# Tuning a nanobody against ribonuclease P protein

The target is the ribonuclease P protein component from Chloroflexota: MQRERRLRKSSDFAAARRHGRSWADPLLVLIARRNGADASRFGFAVGRRVGNAVVRNQIKRRLRALTRPVDIADGWDLLFIARQGAANSSFSELARAVSRLLKRSRVASL

The starting nanobody (VHH) is: QVQLQESGGGLVQAGGSLRLSCAASGNLFAFISLGWYRQAPGKEREFVAAISSGGRTLYADSVKGRFTISRDNAKNTVYLQMNSLKPEDTAVYYCASGNERYWGQGTQVTVSS

In silico complex, binder last:
């Protein structure tokens, strides 16, 4: 069970993948979809090809920490998908990837 | 994951002005809401002003019209311009993230009558 403002249902992940717009970075993919609700939600997907459970959980923790202080306009479902390169990235490299994706998608309150 | 450092506090006469600065570290400054809080001796910490990543501002009623919050994303800095200062504005002023998870160390503002 994820914390509040988190995508939880597999159907919501599937809906984002099916109907969302996407932007790619060498380390991450961002998918954004309007959710019809008031609150925006973050989802993080780190597939088994990225690494073992320890590596995958570390990447998820880093992404949660990076996005926690970020202003997001209301009504968005945002899904960050880790690519294989994320396993060997530094925290700073991951932060720059998040920054580039948020800027290109225009879903943050600028 | 964001570090905040306040500066610009000091002693000023009533009716005077000060500008506080909050320097932030980190790669995501442009996407973060920041705000100012203050705590006077024996009182609870209270909200003063906030600025969203998009530049929208919010002020406590007690400071509206006297204080102005602004941001400079190129310098990773948020400012609080404090005009028409009153002795009741005396407090330690803290910079904090909008989710109140990250806090600076504080800077003392003392307004003498």
């Amino acid at each position: 069970m994820q914390r509040e403002r988190r995508l939880r249902k597999s159907s919501d992940f599937a809906a984002a993948r099916r109907h969302g717009r996407s932007w790619a970075d060498p380390l991450l993919v961002l998918i954004a979809r309007r959710n019809g609700a008031d609150a925006s939600r973050f989802g993080f997907a780190v597939g088994r090809r990225v690494g073992n459970a320890v590596v995958r959980n570390q990447i998820k923790r880093r992404l949660r920490a990076l996005t926690r202080p970020v202003d997001i306009a209301d009504g968005w479902d945002l899904l960050f998908i880790a690519r294989q390169g994320a396993a060997n990235s530094s925290f700073s490299e991951l932060a720059r990837a998040v920054s580039r994706l948020l800027k290109r998608s225009r879903v943050a309150s600028l | 994951q964001v570090q905040l450092q306040e500066s610009g506090g000091g002693l000023v006469q009533a009716g005077g002005s000060l500008r506080l600065s909050c320097a932030a570290s980190g790669n995501l400054f442009a996407f973060i809401s920041l705000g100012w809080y203050r705590q006077a001796p024996g009182k609870e910490r209270e909200f003063v002003a906030a600025i969203s990543s998009g530049g929208r501002t919010l002020y406590a009623d007690s400071v509206k019209g006297r204080f102005t919050i602004s941001r400079d994303n190129a310098k990773n800095t948020v400012y609080l311009q404090m005009n028409s200062l009153k002795p009741e504005d005396t407090a330690v002023y803290y910079c904090a993230s909008g989710n109140e998870r990250y806090w600076g160390q504080g800077t003392q503002v003392t307004v003498s009558s």

The site on the target combines a largely hydrophobic helical surface (L66, F91, A95, V98, S99, L102, K103), a stretch running from R68 through P69 and V70 to D71, and the C-terminal tail (A108 to L110). The nanobody's CDR1 lies against the helices, CDR2 meets D71 and the tail, and CDR3 sits by R68 and P69.

All structures and binding effects here come from a computer model, and none is measured. Numbering is sequential along each chain, with no antibody scheme applied. Every mutation is in the nanobody, and each variant is built on and compared with the reference, meaning the best design so far.

## CDR3 and the helical surface

E100Q removes the charge from a CDR3 residue that has no steady contact with the target. Predicted affinity is about the same, so the starting design remains the reference. Q100 finds no lasting partner either, which probably explains why the charge matters so little.

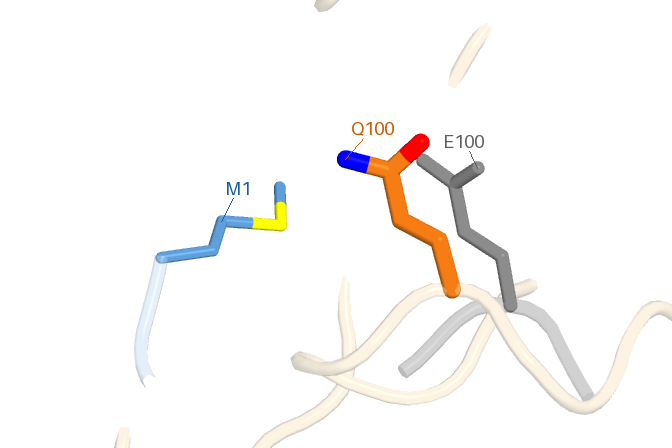
E100Q near target M1, with the old side chain in gray, the new one in orange and target residues in blue, as in all the close-ups. Throughout, dashed lines are the polar contacts of just the one model drawn; the discussion ignores those that don't recur across predictions.

I32S/S53F/N99P touches all three CDRs. I32 packs on the target's P69, S53 hydrogen bonds to its D71 and S109, and N99 hydrogen bonds to the backbone of its R68. By the model, this variant is less likely to bind, and it has no reliable pose. It gives up a hydrophobic side chain and polar groups together, so the loss cannot be assigned to one mutation.

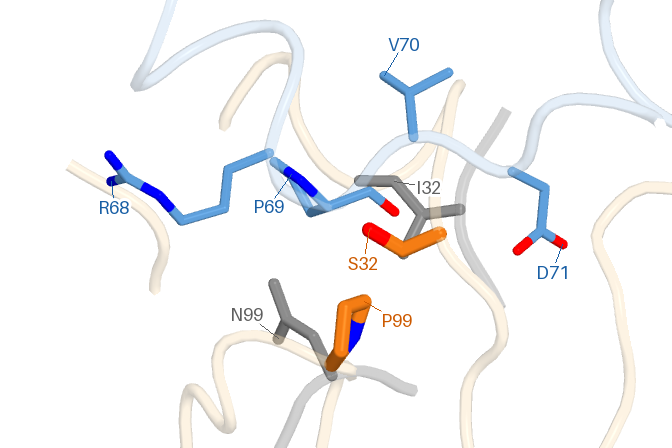
N99P and I32S laid onto the reference pose, beside target R68, P69, V70 and D71.

L28F enlarges a CDR1 leucine that nestles against target L66, V98 and S99. The change is expected to reduce affinity. The model cannot place the variant with confidence, but a reasonable inference is that this spot fits leucine closely and has trouble with a broad, rigid ring.

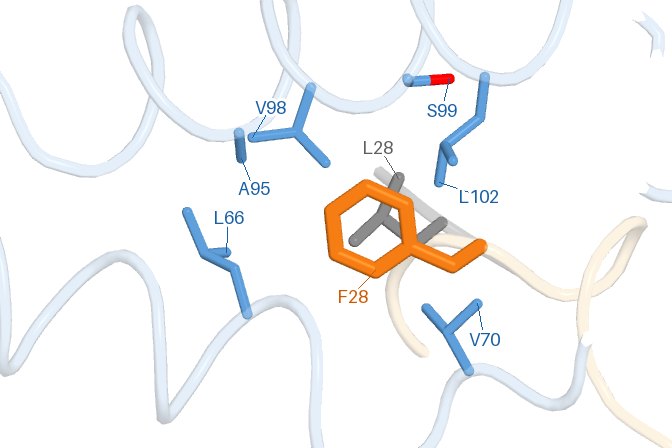
L28F among target L66, V70, A95, V98, S99 and L102.

F31I replaces a ring that lies among target V70, S99, L102, K103, A108 and L110, while its backbone hydrogen bonds to the backbone of D71. The model rates this variant less likely to bind and gives it no dependable pose. Isoleucine is still hydrophobic, but it is shorter and branched at the beta carbon, so it probably cannot fill the space between helix and tail as phenylalanine does.

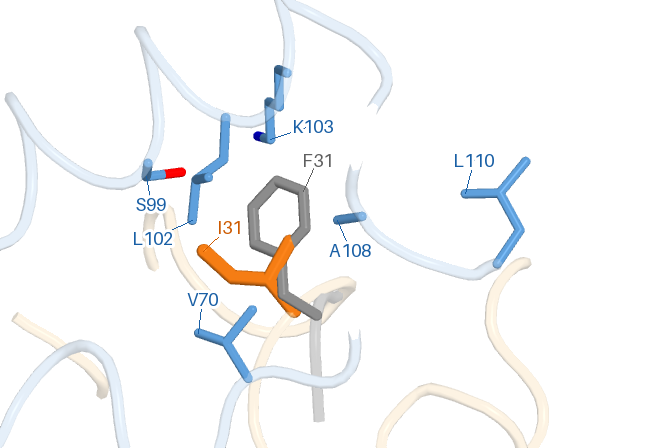
F31I with target V70, S99, L102, K103, A108 and L110.

R101L takes away a CDR3 arginine that packs on target R68 and holds its positive charge close to both R68 and R3. The predicted chance of binding is essentially unchanged, and the mutation is not kept. L101 still packs on R68, and nanobody V2 gains contact with target P69. The like charges apparently cost little, perhaps because water screens them.

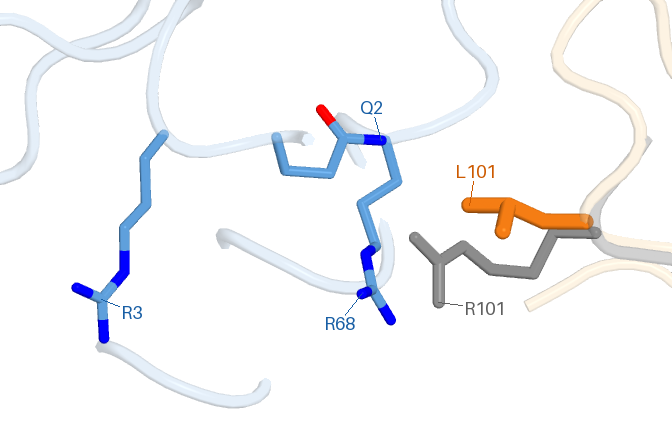
R101L near target Q2, R3 and R68.

L28I/L58R pairs a change at the leucine touching target L66, V98 and S99 with one at a CDR2 position that has no steady contact. Affinity is expected to fall, and no convincing pose emerges. Moving the branch of residue 28 closer to the backbone could spoil its fit, although the added arginine cannot be ruled out.

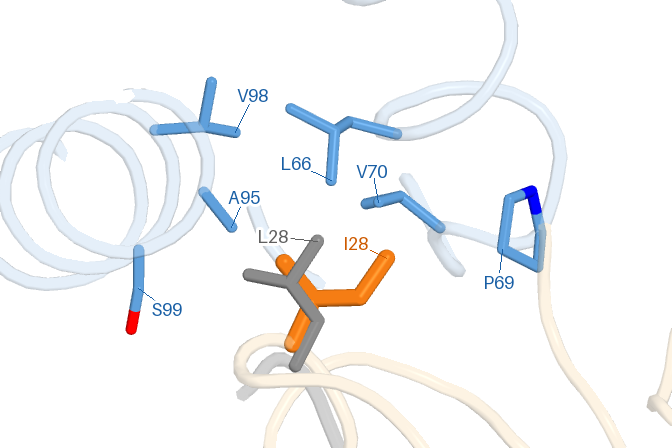
L28I beside target L66, P69, V70, A95, V98 and S99.

## Around target D71 and the neighboring CDR1 contacts

S33A/S53A removes the hydroxyls of two serines that hydrogen bond to target D71. S53 also bonds to D71 through its own backbone and reaches the backbone of target S109. This variant is more likely to bind, by the model, and becomes the reference.

Both alanines pack on D71, A53 keeps the backbone hydrogen bond, and nanobody V2 picks up target P69. Losing hydrogen bonds need not hurt, since a hydroxyl must shed water to make one at an interface. These serines may not repay that cost, but the effects of the two mutations cannot be separated.

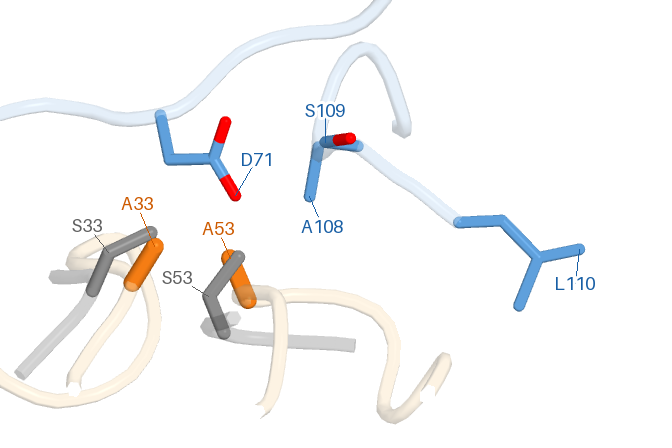
S53A and S33A around target D71, A108, S109 and L110.

L28R/F31R/S52N changes the leucine on target L66, V98 and S99, the phenylalanine on target S99, L102, K103 and A108, and a serine that only grazes target D71. The model finds it far less likely to bind and cannot settle on a pose. Putting charged side chains against a mostly nonpolar surface, next to the target's positive K103, is the likely problem, though S52N is not tested alone.

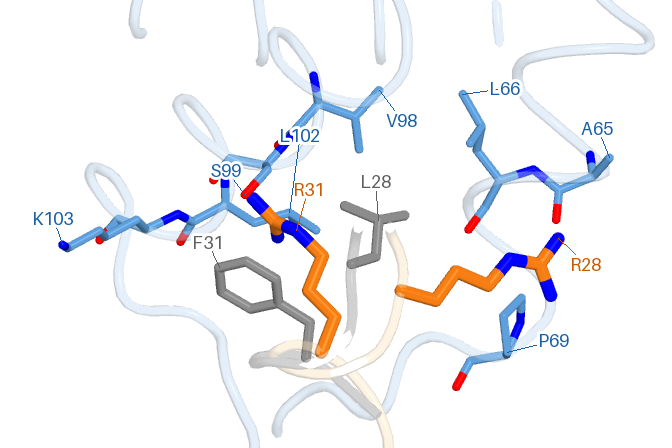
F31R and L28R laid onto the reference pose, with target L66, V98, S99, L102 and K103.

F31I/I32V shrinks both the ring against the target's helix and tail and the isoleucine on its P69. A large reduction in affinity is expected, and the placement is again uncertain. F31I is already unfavorable alone in the starting design. The valine may give up further packing, but the different backgrounds leave its share unclear.

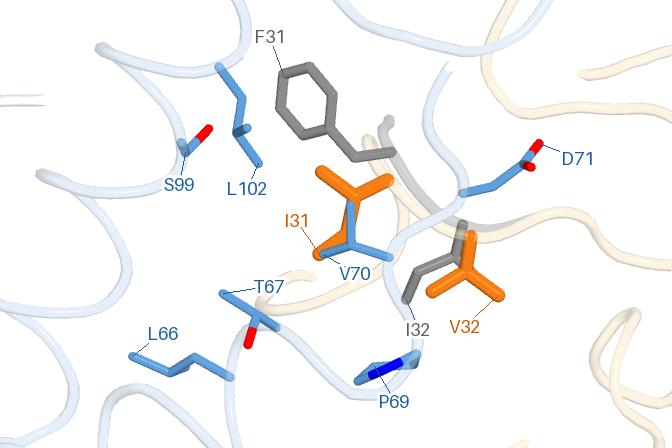
F31I and I32V laid onto the reference pose, near target P69, V70, D71, S99 and L102.

F31Y/A33Y adds a hydroxyl to the ring beside target L102 and K103, and swaps the alanine on target D71 for tyrosine. Binding becomes much less likely in the model, with no trustworthy structure to inspect. The hydroxyl at 31 may be awkward to bury, or a ring at 33 may crowd D71, or both.

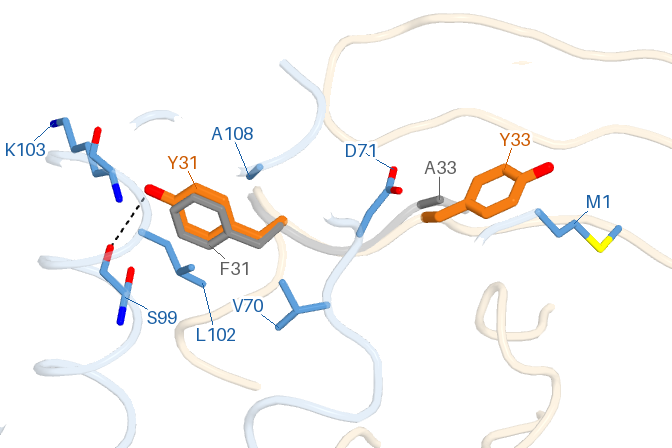
F31Y and A33Y with target V70, D71, S99, L102, K103 and A108.

I32N/A33R puts polar side chains where isoleucine packs on target P69 and alanine on target D71. This pair is expected to reduce affinity sharply, and it yields no well-defined complex. An arginine near an aspartate looks attractive, but position 33 may lack the room. Asparagine is also a poor match for a proline ring, so either mutation could be responsible.

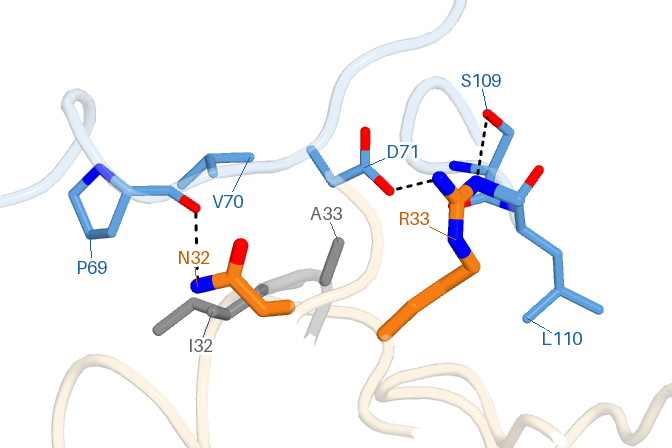
I32N and A33R near target P69, V70, D71, S109 and L110.

S52R lengthens the CDR2 serine that just brushes target D71. The mutation is expected to enhance affinity and joins the reference. R52 packs on D71, forms a salt bridge with it and hydrogen bonds to target S109. As a single change, it is good evidence for arginine here. Position 52 seems far enough back for a long side chain to extend and pair its charge with the aspartate.

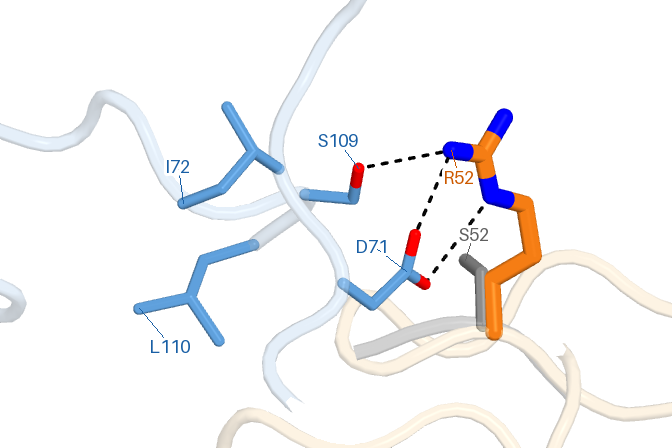
S52R with target D71, I72, S109 and L110.

## The R68 and P69 edge, and the CDR1 loop

R101D reverses the charge on the residue that packs against target R68. By the model, binding is about as likely as before, so the reference keeps its arginine. D101 makes only glancing contact with R68, and nanobody N99 replaces V2 against target P69. As with R101L, the charge at this position appears to have little effect by itself.

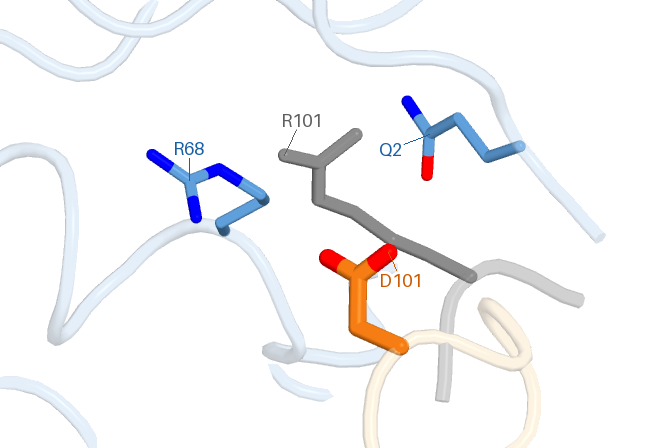
R101D beside target Q2 and R68.

I32W/E100K/R101D combines that reversal next to target R68 with a larger side chain on target P69 and a second reversal at position 100, which has no steady contact. The model considers the combination more likely to bind, and all three mutations are carried forward.

W32 packs on P69, while K100 remains without a partner. D101 now packs on R68, forms a salt bridge with it and hydrogen bonds to target Q2. Nanobody F31 gains target V70 and Y102 gains R68, while V2 loses P69. Tryptophan offers a broad face for a proline to rest on, which makes it a plausible contributor. Still, neither I32W nor E100K is isolated, and R101D alone is neutral, so the credit belongs to the set.

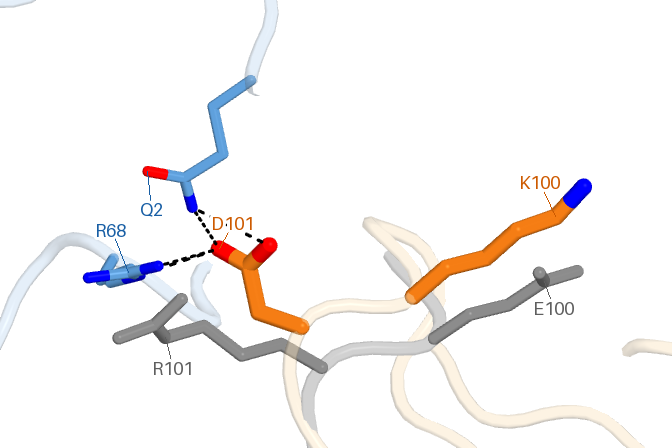
R101D and E100K near target Q2 and R68.

F31W/A33P enlarges the ring lying between the target's helix and tail, and puts proline in place of the alanine on target D71. Predicted affinity drops steeply.

W31 keeps most of the old contacts and adds a hydrogen bond to target S99, though it loses L110, and P33 still packs on D71. Elsewhere, nanobody L28 gains target A95 and N99 gains P69. However, R52 and G54 both lose their hydrogen bonds to target S109, and D101 stops packing on R68. The larger ring or the constrained proline backbone may shift the nanobody enough to loosen its hold on the tail.

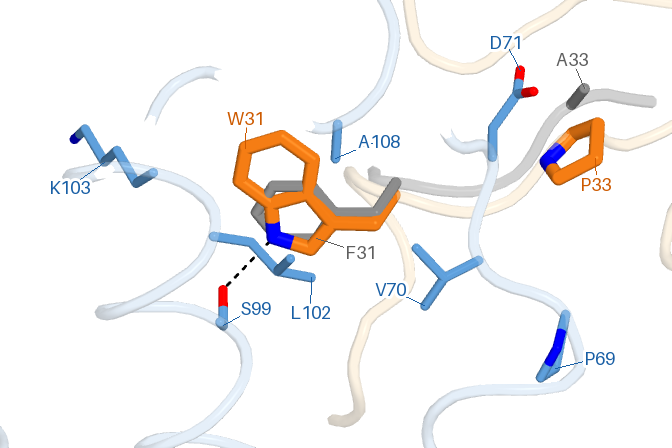
F31W and A33P among target P69, V70, D71, S99, L102, K103 and A108.

Y102L replaces the CDR3 tyrosine that rests against target R68. The resulting variant is less likely to bind, according to the model. L102 in the nanobody has no steady target contact, which suggests that the reach and flat face of tyrosine are what let it lie against the arginine.

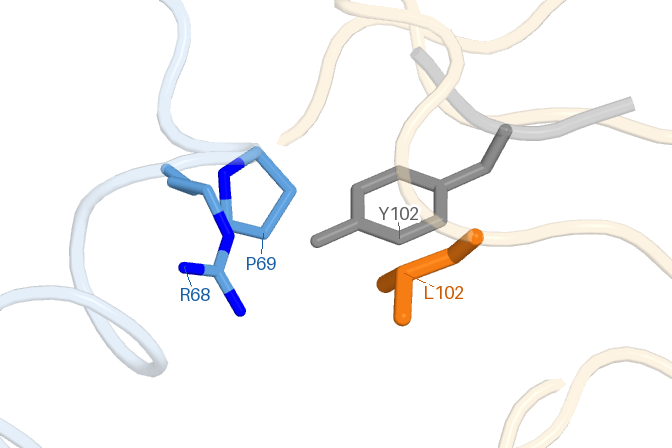
Y102L next to target R68 and P69.

N27P changes a CDR1 asparagine that packs on target L66 and A95. It is expected to enhance affinity and is adopted into the reference. P27 keeps both contacts and adds target F91. A nonpolar ring probably suits this hydrophobic patch better than an amide does, and proline may also help hold the loop in shape.

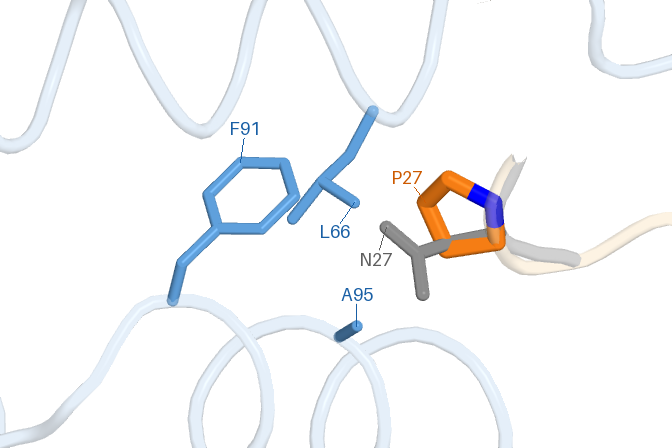
N27P against target L66, F91 and A95.

## The whole interface

The best design carries N27P/I32W/S33A/S52R/S53A/E100K/R101D. By the model, it is far more likely to bind than the starting nanobody, and its interface is predicted with confidence.

Its sequence is: QVQLQESGGGLVQAGGSLRLSCAASGPLFAFWALGWYRQAPGKEREFVAAIRAGGRTLYADSVKGRFTISRDNAKNTVYLQMNSLKPEDTAVYYCASGNKDYWGQGTQVTVSS

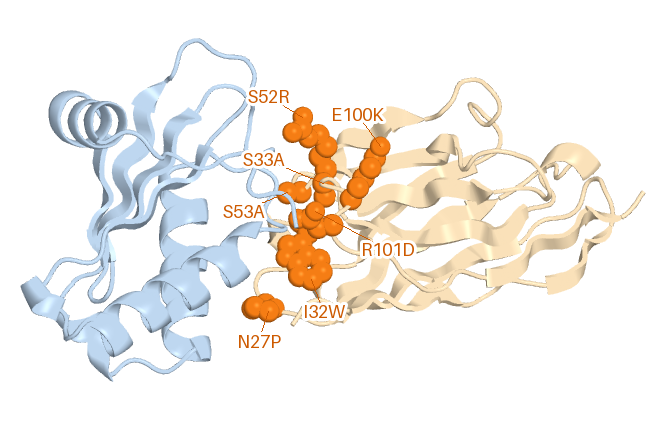
The final complex, with the target in pale blue, the nanobody in pale orange and the side chains that differ from the start as orange spheres.

On the target's helices, the predictions favor nonpolar CDR1 residues of particular shapes: P27 on L66, F91 and A95, L28 on L66, V98 and S99, and F31 between the helix and the tail. Every variant that changes 28 or 31 fares worse, even with another hydrophobic residue, though many also carry other mutations.

Around target D71, they favor alanines at 33 and 53 and a long, positive R52 that bridges to D71 and reaches S109. Backbone hydrogen bonds complete this part, from nanobody F31 and A53 to D71 and from G54 to S109.

At target R68 and P69, the favored arrangement is aromatic packing from W32 and Y102, with nanobody N99 hydrogen bonded to the R68 backbone. Positions 100 and 101 look more forgiving, and D101 only packs on R68 in the final model, without a steady salt bridge.

The predictions argue against charge or reshaping at 28 and 31, and against trading the ring at 102 for leucine. On evidence from combined mutations only, they also discourage smaller or polar side chains at 32, bulk at 33 or 53, and proline at 33.